Side-chain swaps in a minibinder against a SHOCT domain-containing protein

The target is a SHOCT domain-containing protein from Chloroflexota.

Target sequence: MSPSEVQQVEQHTGQKAEDLSEEQLDAAMDDLGIEGQEPTDQEIAMLEAEDQNTQPTQVNQPVSEAELISRLERLGALKAQGILTEEEFQAQKAKLLGL

Starting minibinder: SAYMNIRRAAYRIAMGIVRAGKREEAKELLRFLAMQMTALEEGIDEERVRRFVRSIGVSPYIPPVMRLIRLAKRSGVSPLSLYSMLKSLARRLD

Here is the predicted structure of the unmutated complex.
Amino acid sequence: MSPSEVQQVEQHTGQKAEDLSEEQLDAAMDDLGIEGQEPTDQEIAMLEAEDQNTQPTQVNQPVSEAELISRLERLGALKAQGILTEEEFQAQKAKLLGL
Amino acid sequence: SAYMNIRRAAYRIAMGIVRAGKREEAKELLRFLAMQMTALEEGIDEERVRRFVRSIGVSPYIPPVMRLIRLAKRSGVSPLSLYSMLKSLARRLD
């Protein structure tokens, strides 16, 4: 049985990990030599490029029918990419349409 | 890869919020979710998460946030790796 990294932090600090501040958690991880995985700059750039094909709804601007249709299509793309479920999609669609 | 799927989902939620003009709220959400990873193995309190998302004014994102948490819970990815990834994403919004 191996203690988890969270358990190691809790044993090290004497507190539950959820009660620590971010600074305390970071210090404990450094003391214990626990290295987290972080996205690289290159990976972030790839995510930014992919995300530019998905547009959020702009609710503060007047829109034409063509723009409204375009926004509905982009909302459907979010569902297709797995970001929204059908239920979430229907809720956002209703909001966009003012229903 | 589960880690990459979680990262992609988190980034897309955050950027949706940024595009809605709520950059600070996106940062707050990512930092909050990072701390929730410390409770991933015990079970994250989902109602607390819902209350937090409502409290920062981004309630339409509750469903994808809850899906992200459930994906993370099932993934087997290290909770502290997820913490570090989410905190890094938040820092890049600074």

Nothing here is measured in the laboratory: both the structures and the effects on binding are computed predictions.

The first mutant, Y83L, replaces a helix 5 tyrosine that lies against target Leu25 and Met29 and hydrogen-bonds to Asp26 and the Glu22 backbone. It is predicted to bind far more weakly than the starting design, which remains the incumbent. No reliable bound arrangement emerges, suggesting that leucine cannot stand in for the ring and its hydroxyl.

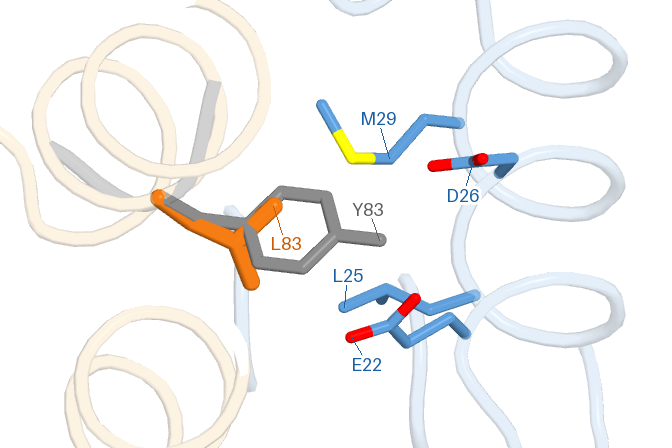
Y83L laid onto the earlier pose, with the old side chain gray, the new one orange, and target Glu22, Leu25, Asp26 and Met29 blue. The close-ups each come from a single predicted structure, whose polar contacts are dashed; the description keeps to bonds found in a majority of the models.

R31V swaps a helix 2 arginine that rests against target Glu22. Predicted binding is much weaker, and the binder's placement becomes uncertain. Valine may lack the reach or charge to suit that acidic neighbor.

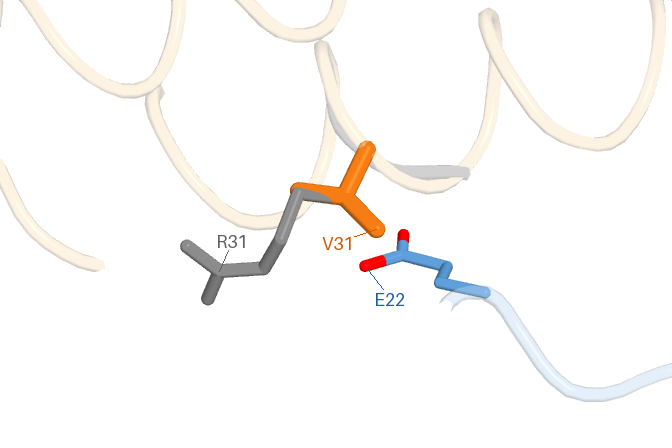
R31V on the earlier pose, beside target Glu22.

R31Y puts a larger, aromatic side chain at the same position next to target Glu22. This mutant is also predicted to bind far more weakly than the incumbent, with no dependable docking. Bulk alone apparently cannot replace a flexible, positive side chain.

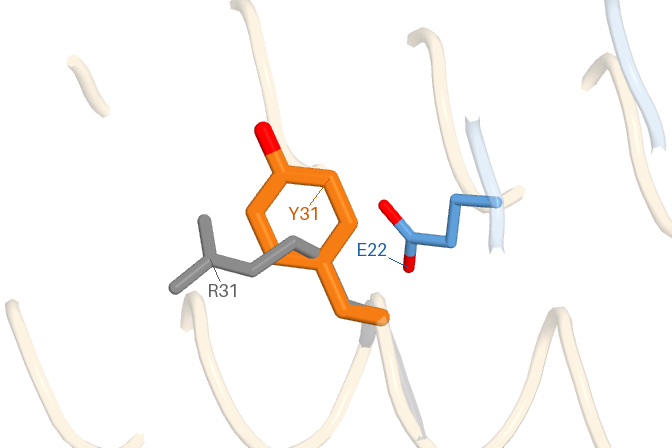
R31Y on the earlier pose, beside target Glu22.

T38I and M85K come together. Binder Thr38, in helix 2, touches target Ala17, while Met85, in helix 5, meets target Pro39 and shares a backbone hydrogen bond with Gln37. The pair is expected to bind much more weakly. The complex is too uncertain to interpret, and neither swap can be blamed alone.

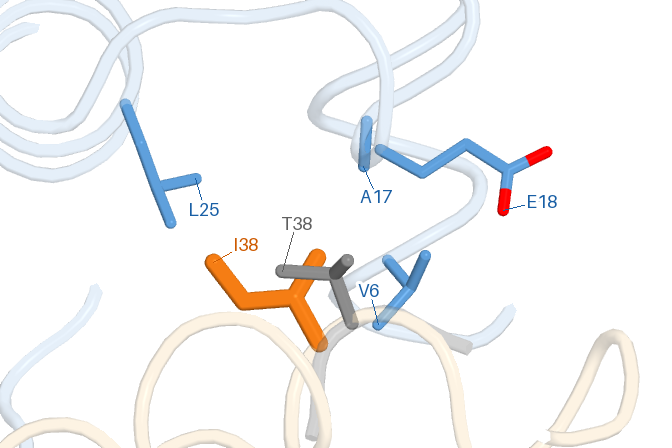
T38I on the earlier pose, with target Val6, Ala17, Glu18 and Leu25.

R19E reverses the charge of a helix 1 residue salt-bridged to target Asp51. Modelled binding weakens sharply, leaving no trustworthy pose. The likely cause is repulsion where there was attraction.

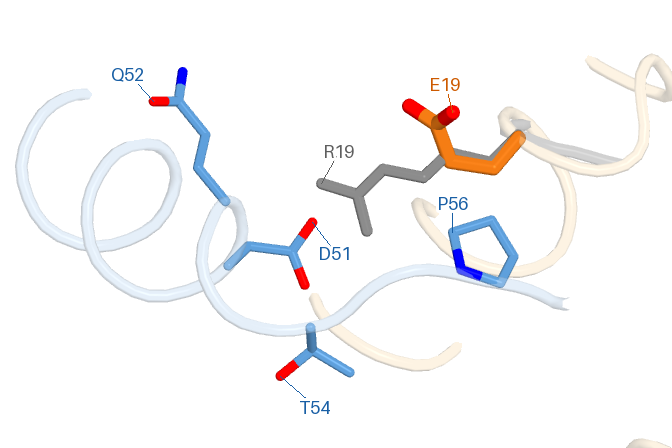
R19E on the earlier pose, with target Asp51, Gln52, Thr54 and Pro56.

Y11V exchanges the helix 1 ring that covers target Leu47 and Glu48 for valine. The mutant is predicted to bind more weakly. Its contacts cannot be assigned reliably, but valine is probably too short to span that surface.

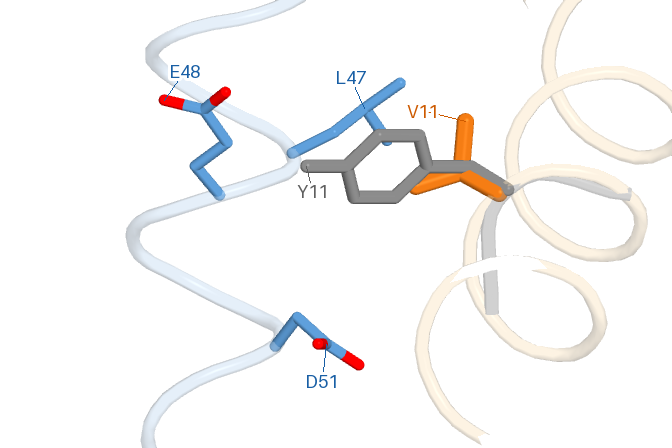
Y11V on the earlier pose, with target Leu47, Glu48 and Asp51.

R12Q neutralizes a helix 1 arginine that pairs with target Glu50, hydrogen-bonds to Gln81 and touches Ile83. Predicted to bind far more tightly, this mutant becomes the incumbent. The binder shifts, and Gln12 nestles against target Asn60 and hydrogen-bonds to it. Binder Ile13 also reaches Asn60, Met15 meets target Asp51, and binder Pro60 makes a backbone hydrogen bond with target Val63. Some contacts go, including the bond from binder Met85 to target Gln37. The gain plausibly comes from the new seating as a whole.

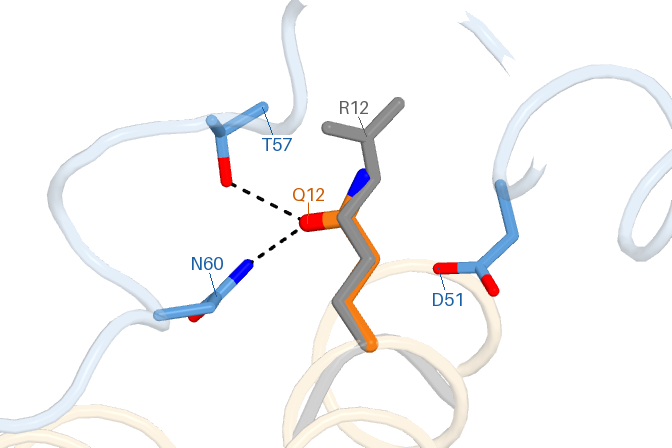
R12Q with the old binder laid onto the new pose, near target Asp51, Thr57 and Asn60.

R8Y replaces a helix 1 arginine that lies on target Leu47 and forms a salt bridge with Glu50. The prediction is much weaker binding. Tyrosine touches both residues but cannot pair charges, and binder Gln12 and Ile13 lose target Asn60. The salt bridge may help hold this helix in register.

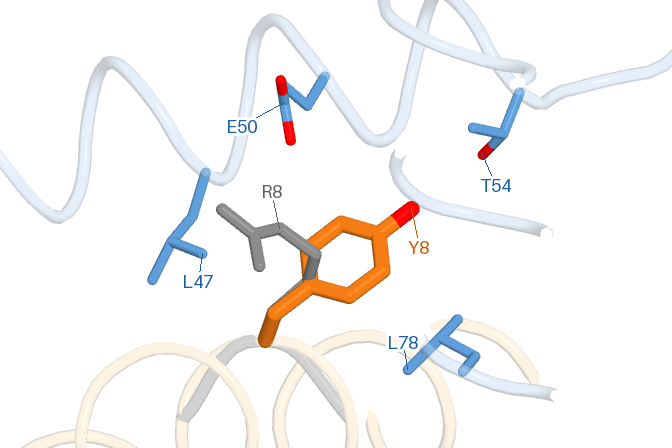
R8Y with the old binder laid onto the new pose, near target Leu47, Glu50, Thr54 and Leu78.

S78L changes the loop serine before helix 5, which hydrogen-bonds to target Glu5. This mutant is predicted to bind far more weakly. Leucine only grazes Glu5, the binder moves, and Gln12 and Ile13 again part from target Asn60. A bulky, nonpolar residue may disturb the start of the helix.

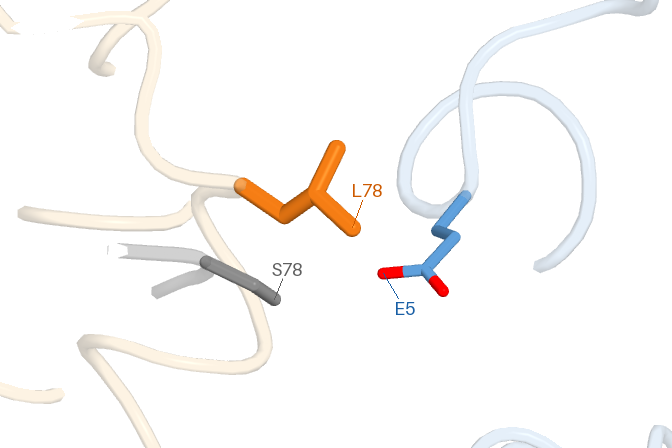
S78L beside target Glu5.

I13P places proline in helix 1, where isoleucine touches target Asn60. Computed binding falls steeply, and no convincing complex forms. Proline lacks a backbone amide hydrogen and probably disrupts the helix.

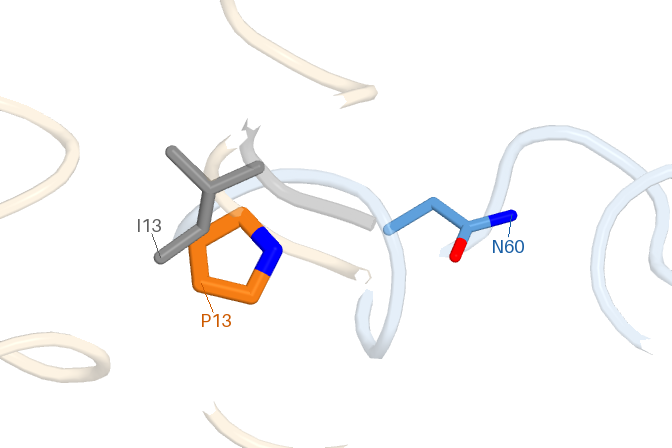
I13P beside target Asn60.

R7K and P63S are combined. Binder Arg7, in helix 1, contacts target Pro39 and Leu47 and is salt-bridged to Glu43; binder Pro63, in helix 4, touches target Val63. Predicted binding is essentially unchanged, and the incumbent stays. Lysine keeps the salt bridge but leaves Pro39 and Leu47, and serine finds no lasting partner. Binder Met15 loses target Asp51, while Met4 gains target Glu43, Met46 and Leu47, perhaps offsetting the losses.

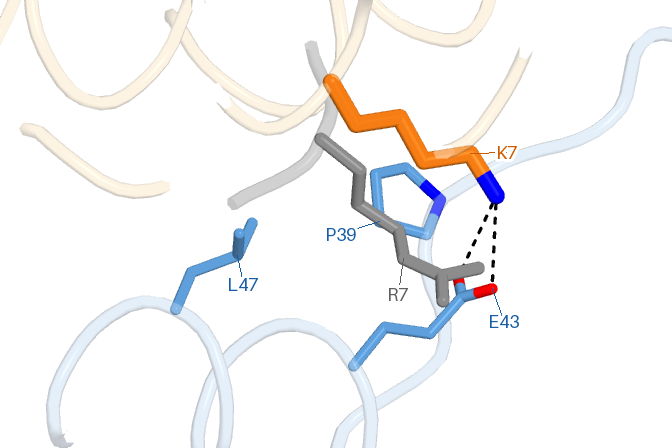
R7K with target Pro39, Glu43 and Leu47.

S81N lengthens a helix 5 residue that sits against target Gln37. The mutant is predicted to bind more tightly and takes over as incumbent. Asparagine keeps the contact and adds a hydrogen bond to the Gln37 backbone, probably because its amide reaches farther than serine's hydroxyl.

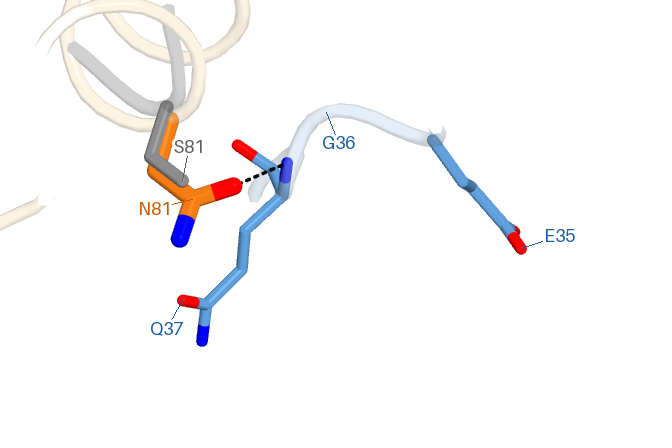
S81N with target Glu35, Gly36 and Gln37.

R54M swaps a helix 3 arginine that hydrogen-bonds to the backbone of target Gly98. Expected binding is about the same, so the swap is not kept. Methionine makes no steady contact, and binder Pro60 loses its packing against target Pro62, suggesting that these interactions contribute little.

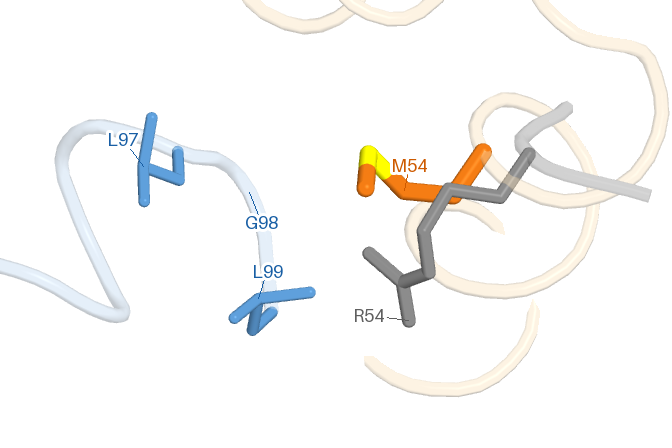
R54M with target Leu97, Gly98 and Leu99.

R7L and R50K alter the binder arginine at target Pro39, Glu43 and Leu47, along with a helix 3 arginine touching target Gly98 and Leu99. Tighter binding is predicted, and both swaps join the incumbent. Leucine gives up the salt bridge but retains Pro39 and Leu47, while lysine only brushes target Lys95 and Gly98. Binder Met4 gains target Glu43, and Gln12 bonds to the backbone of target Thr57. Leucine may suit the nonpolar patch, though neither swap is tested alone. Binder Ser78 loses its bond to target Glu5 here, so that bond alone is unlikely to explain S78L.

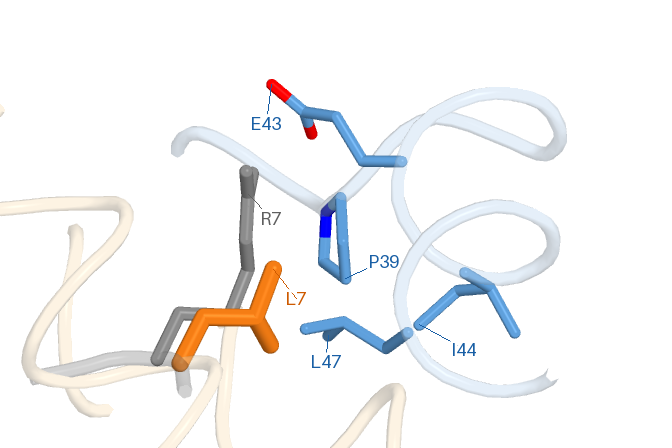
R7L with target Pro39, Glu43, Ile44 and Leu47.

N81Y puts a ring in place of the binder amide bonded to the backbone of target Gln37. It is predicted to bind more weakly. Tyrosine still touches Gln37, but both it and binder Tyr3 lack hydrogen bonds to that backbone. Bonds regained by binder Ser78 and Met85 apparently do not compensate.

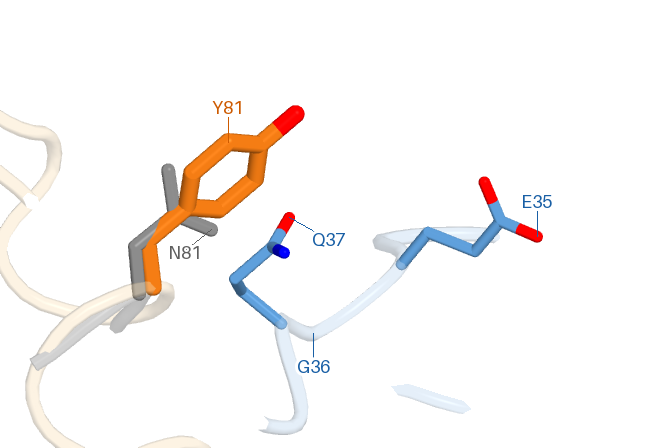
N81Y with target Glu35, Gly36 and Gln37.

Y83E substitutes glutamate for the binder tyrosine that rests on target Leu25 and Met29 and hydrogen-bonds to Asp26. Far weaker binding is predicted, with no credible placement. Like leucine, glutamate lacks the ring and hydroxyl, and it may also repel Asp26.

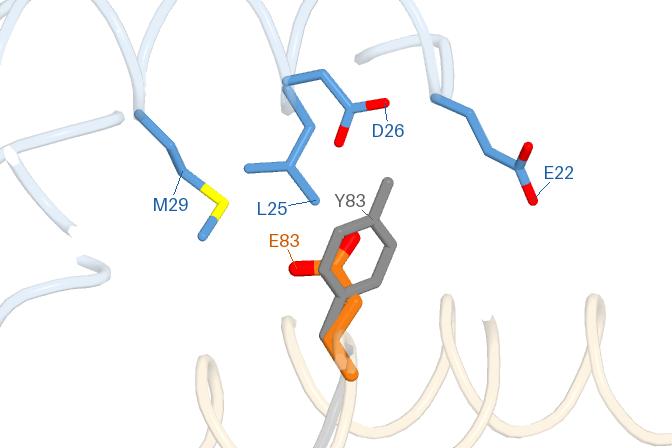
Y83E on the earlier pose, with target Glu22, Leu25, Asp26 and Met29.

The best design carries R7L, R12Q, R50K and S81N. Its interface is confidently modelled, and it is predicted to bind far more tightly than the start.

Final sequence: SAYMNILRAAYQIAMGIVRAGKREEAKELLRFLAMQMTALEEGIDEERVKRFVRSIGVSPYIPPVMRLIRLAKRSGVSPLNLYSMLKSLARRLD

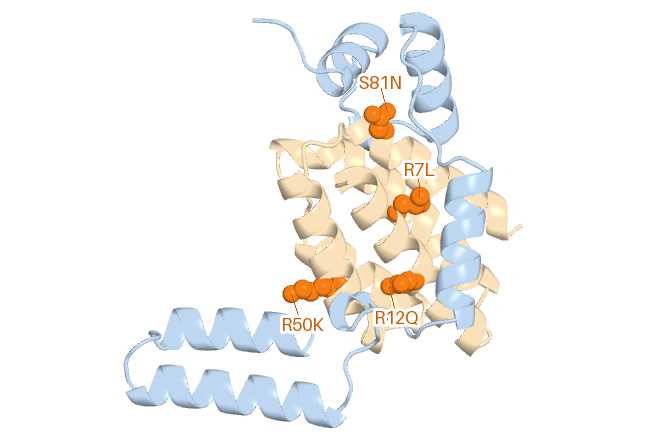
The final complex, with the target pale blue, the binder pale orange and side chains that differ from the start as orange spheres.

The predictions favor an interface carried mainly by binder helices 1 and 5. On helix 1, they favor a neutral amide at position 12 facing target Asn60, tyrosine at 11 over target Leu47, and arginines at 8 and 19 for target Glu50 and Asp51. Position 7 accepts leucine, at least alongside Lys50. On helix 5, they prefer asparagine at 81 for the backbone of target Gln37 and tyrosine at 83 for target Leu25, Asp26 and Met29. In helix 2, position 31 appears to need a long, positive side chain near target Glu22, whereas binder positions 54 and 63 look more forgiving.

The same predictions argue against acids facing the target's aspartates, proline at position 13, leucine at 78, tyrosine at 8 or 81, the T38I and M85K pair, and removal of the rings at 11 or 83.